# A minibinder against a RidA family protein, swap by swap

The target was a RidA family protein from Actinomycetota: MTERPYSLFRKIDNFVVTSGALGLDPDQYGAKLVEGGVLEQLSAALRNAEGILMEAGLTRKNVFKANMYLTSLDELTSCNELWLKFFEDPRPVRTTVAVLELPRKALVEIELWAHINTPG

The starting binder was: DANLSDAEMREALRKAIAAEAEKQGKPPLSEETLERVLDAMIQARRDGLYKTVEDFKPVIAAVPMNQ

Folding the sequences together gives this model.
Amino acid sequence: MTERPYSLFRKIDNFVVTSGALGLDPDQYGAKLVEGGVLEQLSAALRNAEGILMEAGLTRKNVFKANMYLTSLDELTSCNELWLKFFEDPRPVRTTVAVLELPRKALVEIELWAHINTPG
Amino acid sequence: DANLSDAEMREALRKAIAAEAEKQGKPPLSEETLERVLDAMIQARRDGLYKTVEDFKPVIAAVPMNQ
């Protein structure tokens, strides 16, 4: 309803950076997080982030760095299993931290950095 | 169908994106953005990340949500 206070992505020279993606449910038109826990939200967040990349003409193959923000590290091993299915070699470098709170009470938020000439 | 040409797949994806935006009550993508999305999708298919329109459906749903 209100104007978004940030860009979905910025492209500067050959780099693209996405805004943080949450596990918002496209079938609920972004009104709600997907049902389930952190794994379901991570899967949705990764797909939503790739949608943003595609608006910039890129895909997960162009990603060289990711930030993964979690509200708990308790399920990090399971998150990593899902991550390995999404990102093949060479994988992005990644920073993972636990944070006190995320928007919408989300359990995970993903920020991606991409470059148009990343080798596939 | 996994055997569609790139041109046939591009048109199938264009129709699917438009239908999804209408389903969500979102404005259509600008022509410039739509062409970038389609370029990315065709490249992703060439790279083996997606094969059929069905494989693209989760991303097709996500794109109009951002509008």

All structures and changes in binding described here were predicted by a computational model, and none was measured.

## Helices 2 and 3 around target Met54 and Glu55

The first mutant changed binder Ala61 to Glu and Ala62 to Arg in helix 3, where the alanines rested on target Pro26 and Asn48, respectively. It ranked far lower than the starting design. Glu61 found no lasting partner, Arg62 lay against target Glu55, and contacts with target Arg47, Gly51 and Arg60 were lost elsewhere. Long, charged side chains may have unseated the helix, though neither swap was tested alone.

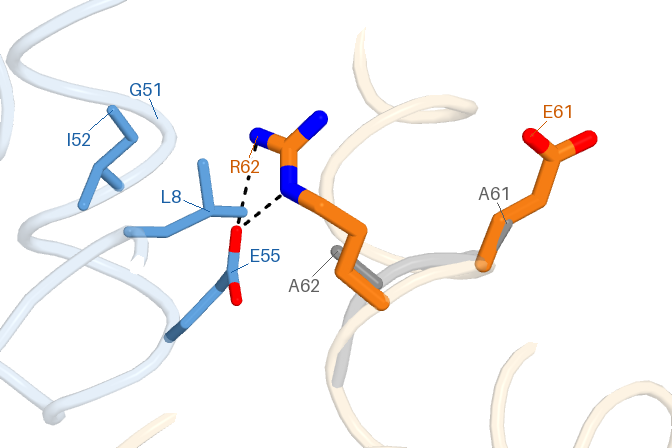
Ala61 to Glu and Ala62 to Arg near target Gly51 and Glu55, with the old binder laid onto the new pose (old side chains gray, new orange, target residues blue). The close-ups each come from a single predicted structure, whose polar contacts are dashed; the text counts only contacts that most of the models share.

Next came Arg36 to Glu in binder helix 2, where the arginine hydrogen-bonded to the backbone of target Glu55. The swap was predicted to be very harmful. Glu36 made no stable contact, the binder shifted, and helix 3 lost contacts with target Arg4, Asn48 and Gly51. Glutamate cannot donate a hydrogen bond to a backbone carbonyl, so an anchor had probably been removed.

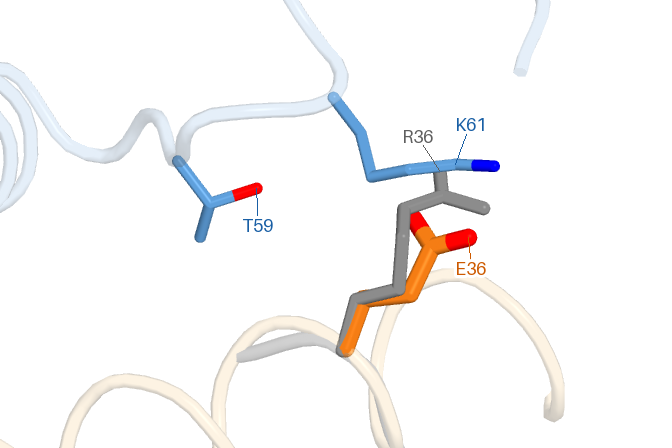
Arg36 to Glu near target Thr59 and Lys61, with the old binder laid onto the new pose.

Val59 to Ile lengthened a helix 3 side chain that sat against target Met54. By the model, this mutant was far less likely to bind than the starting design. It could not be placed reliably on the target, so its contacts were unknown. One inference is that the site had no room for an extra carbon.

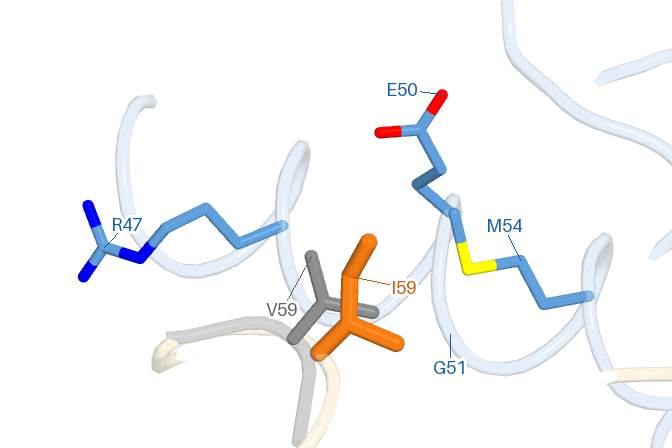
Val59 to Ile, overlaid on the earlier pose, beside target Arg47, Glu50, Gly51 and Met54.

Another mutant combined Arg36 to Ser, Asp47 to Glu and Gln67 to Lys. Binder Arg36 and Gln67 had hydrogen-bonded to target Glu55, while Asp47 touched target Lys61. The combination badly underperformed in silico and gave no dependable complex. Serine may have been too short to replace the arginine's bond, but the other swaps could also have contributed.

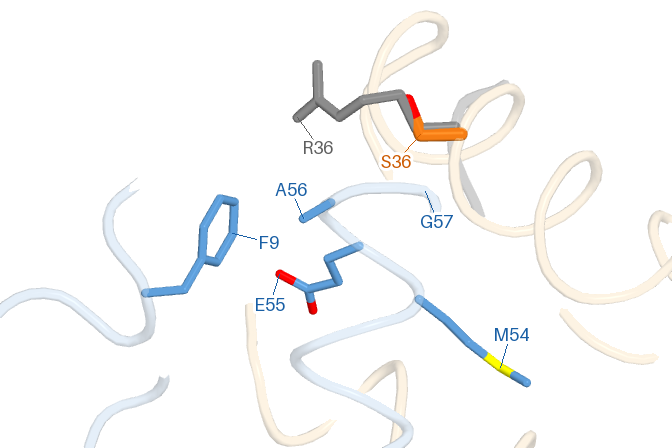
Arg36 to Ser near target Met54, Glu55 and Gly57.

Tyr50 to Ile, Val63 to Ile and Gln67 to Asn were tried together. Tyr50, in a binder loop, hydrogen-bonded to target Glu50 and Arg60 and leaned on target Met54. Binder Val63 covered target Gly51 and Glu55, and Gln67 bonded to that same glutamate. The mutant ranked far lower, and its placement was uncertain. Losing the tyrosine's ring and hydroxyl was one plausible cause.

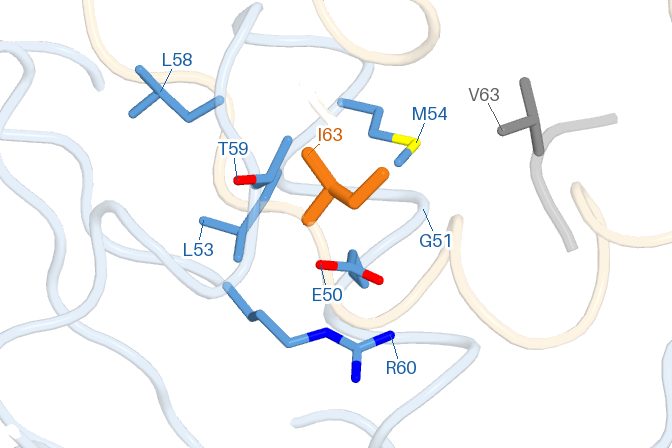
Val63 to Ile, overlaid on the earlier pose, with target Glu50, Gly51 and Met54.

## The rim at target Pro26 and the central patch

Arg45 to Asn was paired with Ala61 to Arg. Binder Arg45 had no regular partner on the target, and Ala61 touched target Pro26. The pair outperformed the starting design in silico and became the current lead. Asn45 remained off the interface, while Arg61 still met the proline, perhaps through its hydrocarbon stem. These contacts did not explain the gain.

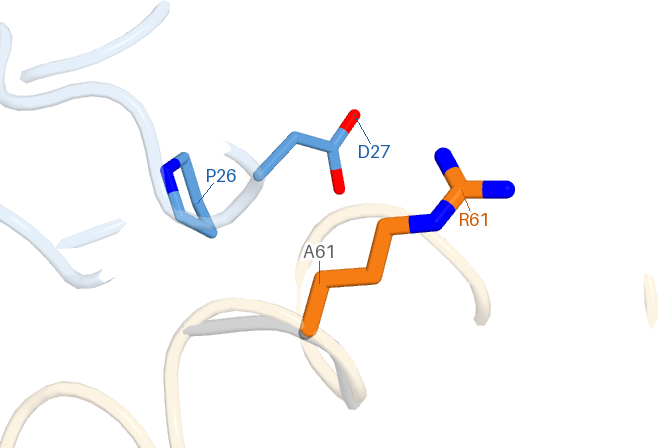
Ala61 to Arg beside target Pro26 and Asp27.

On that background, Val37 to Gly removed a helix 2 side chain lying against target Met54 and Glu55. This was predicted to be very harmful. Gly37 only grazed the methionine. Binder Arg36 gained contact with target Gly57, but Val59 left target Met54 and Gln67 lost its bond to target Glu55. Glycine probably left a gap and may also have loosened the helix.

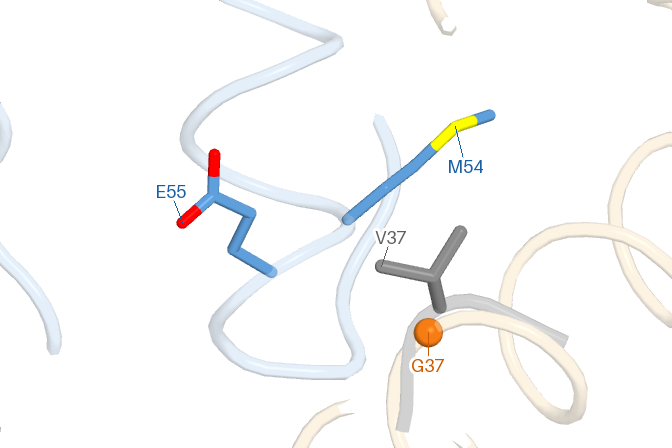
Val37 to Gly beside target Met54 and Glu55.

Tyr50 to Pro came with Arg61 to Ala. In the current lead, the tyrosine hydrogen-bonded to target Glu50 and Arg60, and the arginine rested on target Pro26. The mutant was much less likely to bind, by the model, and no trustworthy arrangement emerged. Since the starting design had accommodated Ala61, suspicion fell on proline, which restricts the backbone and has no hydroxyl.

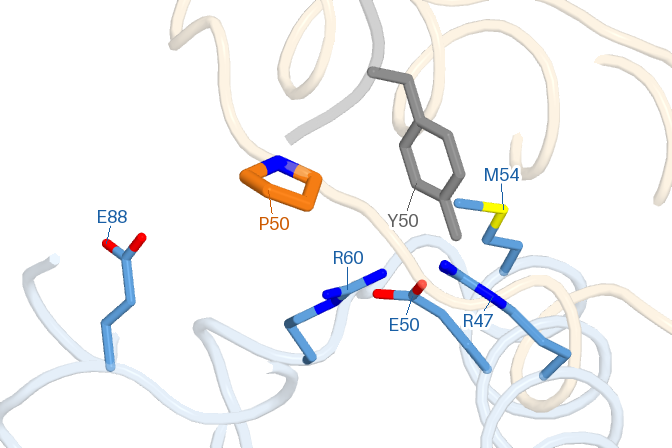
Tyr50 to Pro, overlaid on the earlier pose, near target Glu50, Met54 and Arg60.

The next mutant carried Glu31 to Lys, Arg61 to Ala and Val63 to Ile. Binder Glu31 had no lasting target contact, Arg61 touched target Pro26, and Val63 now only brushed target Gly51 and Glu55. It ranked higher and became the current lead. Lys31 stayed free, Ala61 kept the proline contact, Ile63 settled against target Gly51 and Glu55, and binder Gln67 gained a backbone hydrogen bond to target Arg4. Isoleucine plausibly filled the space over the glycine better, although its contribution was not isolated.

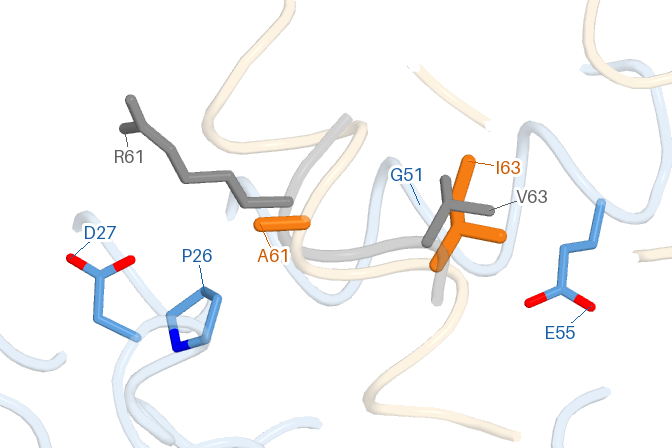
Val63 to Ile and Arg61 to Ala with target Pro26, Gly51 and Glu55.

## Helix 2, the Tyr50 loop and the binder's tail

Ala40 to Leu, Asp47 to Asn and Asn66 to His followed. Binder Ala40 nestled against target Met54, Gly57 and Leu58, and Asp47 skimmed target Lys61. Binder Asn66 touched target Leu8 and made a backbone hydrogen bond to target Arg4. The mutant underperformed severely in silico, with no reliable placement. Leucine may have overfilled the alanine's niche, but the swaps could not be separated.

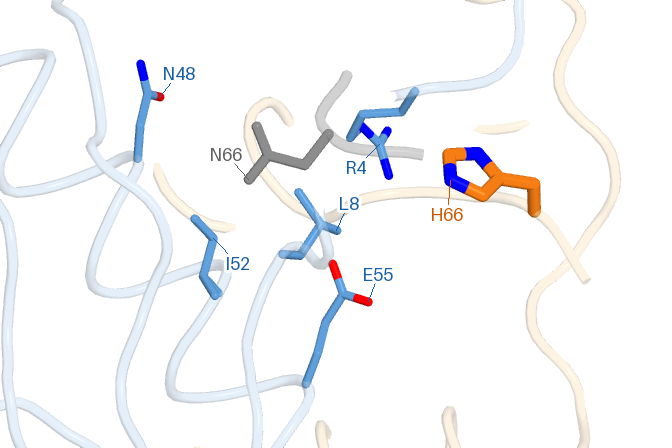
Asn66 to His, overlaid on the earlier pose, near target Arg4, Leu8 and Glu55.

Arg36 to Trp, Ala40 to Met and Tyr50 to Thr were then combined. The arginine had bonded to the backbone of target Glu55, the alanine sat by target Met54, Gly57 and Leu58, and the tyrosine bonded to target Glu50 and Arg60. This mutant ranked far below the current lead, and its position on the target was unresolved. Added bulk and lost hydrogen bonds were both possible causes.

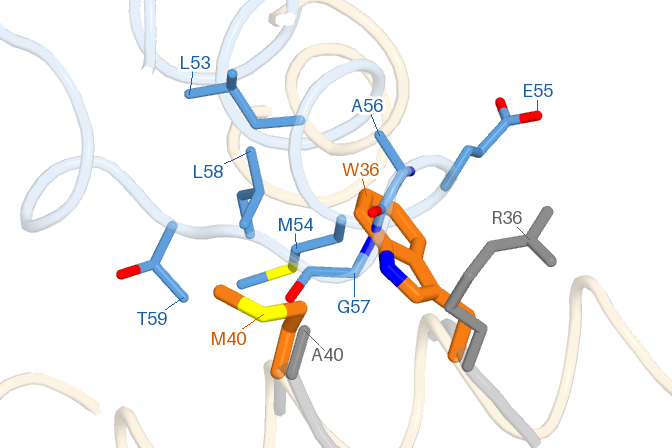
Arg36 to Trp and Ala40 to Met, overlaid on the earlier pose, near target Met54, Glu55 and Gly57.

Tyr50 to Asn was joined by Met65 to Thr. The tyrosine had engaged target Glu50, Met54 and Arg60, while the methionine spread across target Leu24, Pro26, Tyr29 and Gly30. The pair was predicted to be very harmful and yielded no convincing complex. Asparagine can form hydrogen bonds but probably lacked the tyrosine's reach, and threonine may have suited the helix poorly.

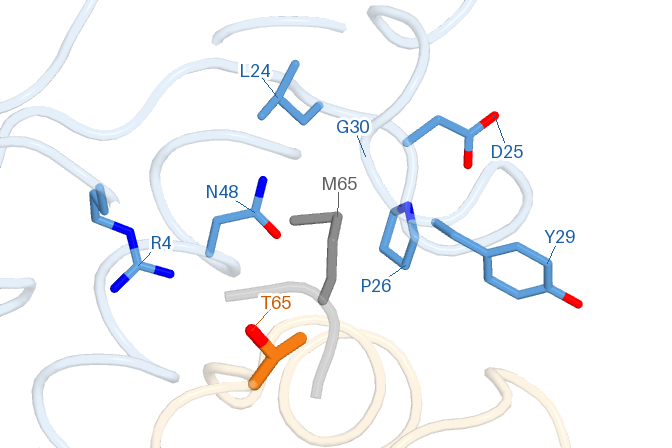
Met65 to Thr, overlaid on the earlier pose, near target Leu24, Pro26, Tyr29 and Gly30.

## Small side chains on the helix faces

Pro58 to Gly and Ala62 to Ser altered helix 3 residues that touched target Arg47 and Asn48, respectively. By the model, the mutant was far less likely to bind. Ser62 kept its contact, but Gly58 only skimmed target Pro26 and Arg47, and binder Gln67 lost its backbone bond to target Arg4. Trading rigid proline for flexible glycine may have cost both packing and order, though serine could have shared the blame.

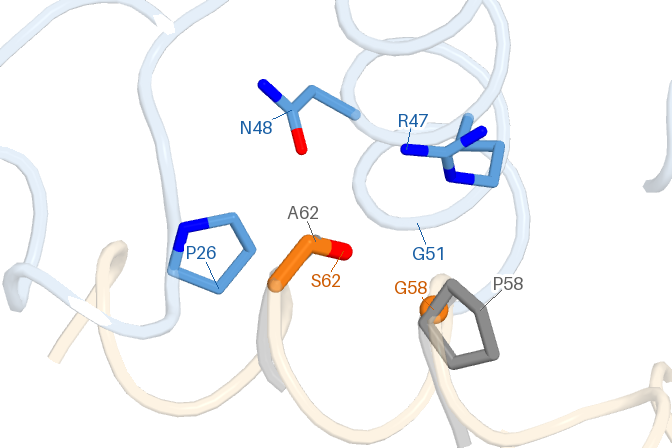
Pro58 to Gly and Ala62 to Ser near target Pro26, Arg47 and Asn48.

Val37 to Leu enlarged a binder residue that, in the current lead, rested on target Glu55. The mutant ranked lower. Leu37 lay against target Met54 instead. With glycine also disfavored here, the position seemed to need valine's particular size and shape, beyond simple hydrophobicity.

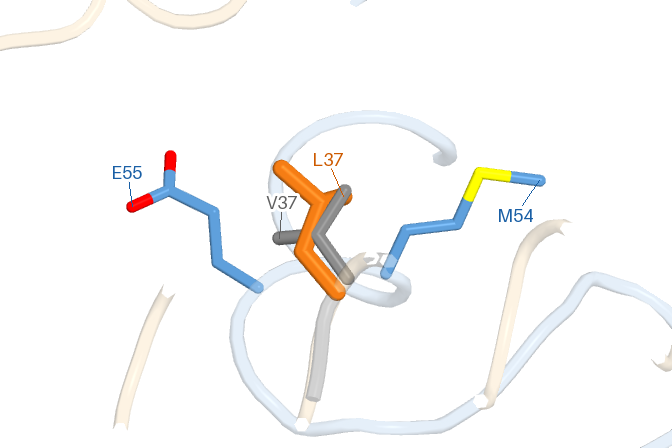
Val37 to Leu beside target Met54 and Glu55.

Ala40 to Val came with Ile63 to Val. The alanine had touched target Met54, Gly57 and Leu58, and the isoleucine target Gly51 and Glu55. The pair greatly underperformed in silico. Val40 kept the same neighbors, but Val63 lost target Glu55 and binder Gln67 lost its backbone bond to target Arg4. A new salt bridge from binder Asp47 to target Lys61 did not compensate. Crowding at position 40, thinner packing at 63, or both could have been responsible.

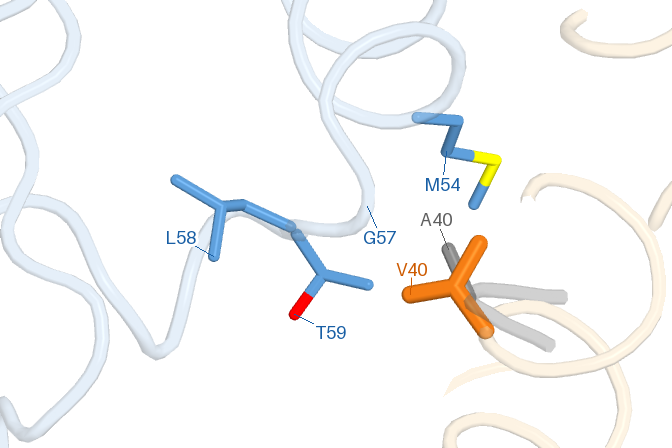
Ala40 to Val against target Met54, Gly57 and Leu58.

Gln24 to Ser, Phe56 to Arg and Ala61 to Val made up the next mutant. Gln24, in binder helix 1, touched target Tyr29, Phe56 grazed target Met54, and Ala61 met target Pro26. The mutant ranked far lower and could not be positioned with confidence. Putting a charge in place of a hydrophobic ring may have disturbed the binder's own core, but no contacts were available to check this.

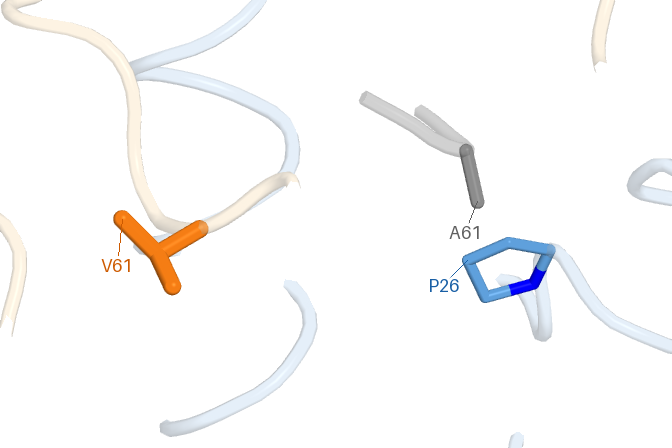
Ala61 to Val, overlaid on the earlier pose, beside target Pro26.

## Helix 3 and the loop before it

Pro64 to Val changed a helix 3 residue with no persistent target contact. The swap was predicted to be helpful, and this mutant became the current lead. Val64 also stayed off the target, but neighboring Ile63 now reached target Met54, while binder Gln67 gave up its backbone bond to target Arg4. Proline lacks the amide hydrogen that helices use, so replacing it may have let this turn sit better.

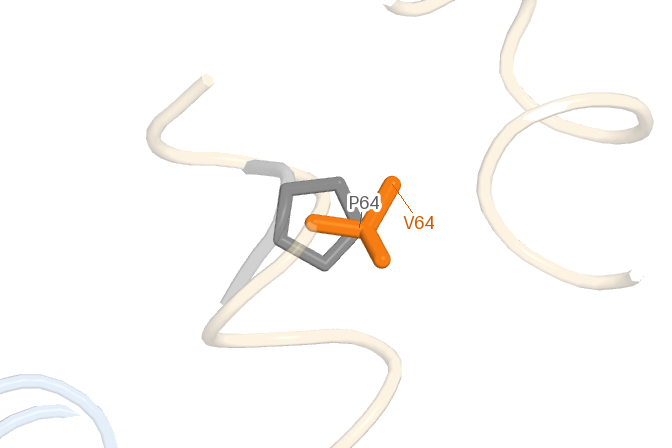
Pro64 to Val, with no target residue close enough to be drawn.

Tyr50 to Ser replaced a binder residue that now hydrogen-bonded to target Glu50 and lay against both it and target Met54. The mutant was less likely to bind than the current lead, by the model. Ser50 held no steady contact. This lone swap suggested that a hydroxyl was not enough without the ring that carried it to the target.

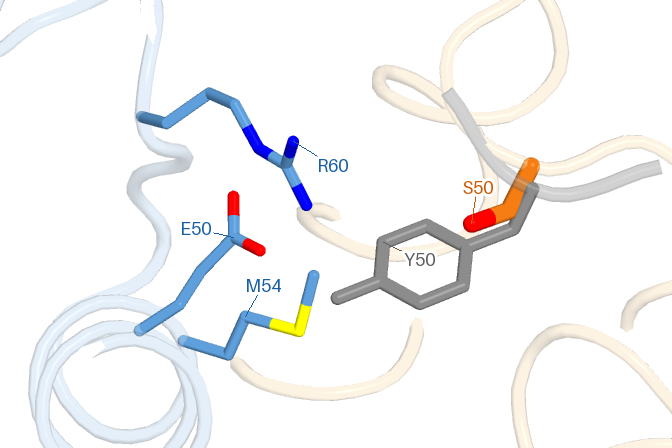
Tyr50 to Ser near target Glu50, Met54 and Arg60.

Met65 to Ser shortened the binder side chain covering target Leu24, Pro26, Tyr29 and Gly30. It was predicted to be harmless, ranking about level, and the current lead was kept. Ser65 touched only target Pro26. Binder Asn66 gained a hydrogen bond to target Glu55, and binder Glu20 approached the like-charged target Asp27. The new bond may have offset the lost packing, or the methionine mattered less than its broad footprint implied.

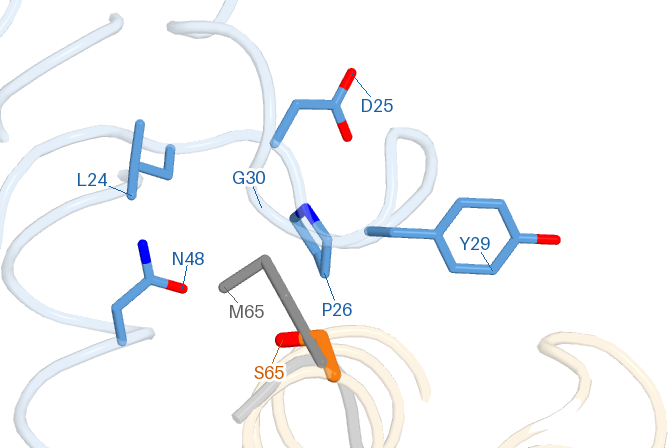
Met65 to Ser near target Leu24, Pro26, Tyr29 and Gly30.

## The whole interface

The best design was the Pro64 to Val mutant, which also carried Glu31 to Lys, Arg45 to Asn and Val63 to Ile. It ranked far higher than the start, with a confidently predicted interface.

Its sequence was: DANLSDAEMREALRKAIAAEAEKQGKPPLSKETLERVLDAMIQANRDGLYKTVEDFKPVIAAIVMNQ

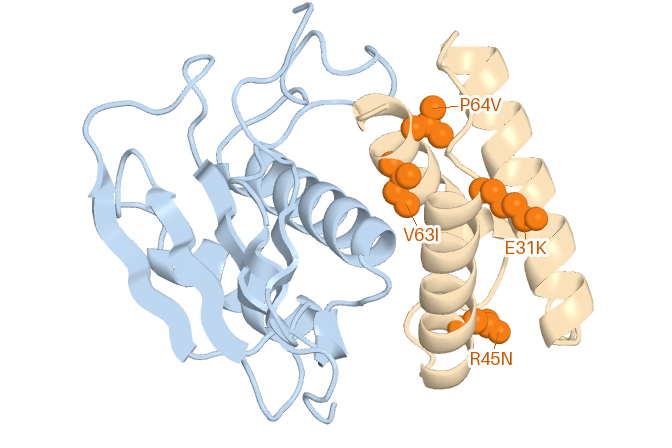
The final complex, with the target pale blue, the binder pale orange and side chains that differ from the start as orange spheres.

The predictions favored a close fit around target Met54 and Glu55. Single swaps gave the clearest evidence, supporting a long hydrogen-bond donor at binder Arg36, compact valines at 37 and 59, and a tyrosine at 50 reaching target Glu50. Evidence from combined swaps, and so less certain, favored alanines at binder positions 40 and 62, proline at 58 and isoleucine at 63. Valine was preferred to proline at 64, while 61 accepted alanine or arginine and 65 tolerated serine.

The modelled results argued against reversing the charge at binder position 36, resizing Val37, enlarging Val59 or removing the ring at 50, and more tentatively against adding bulk at 40 or 62.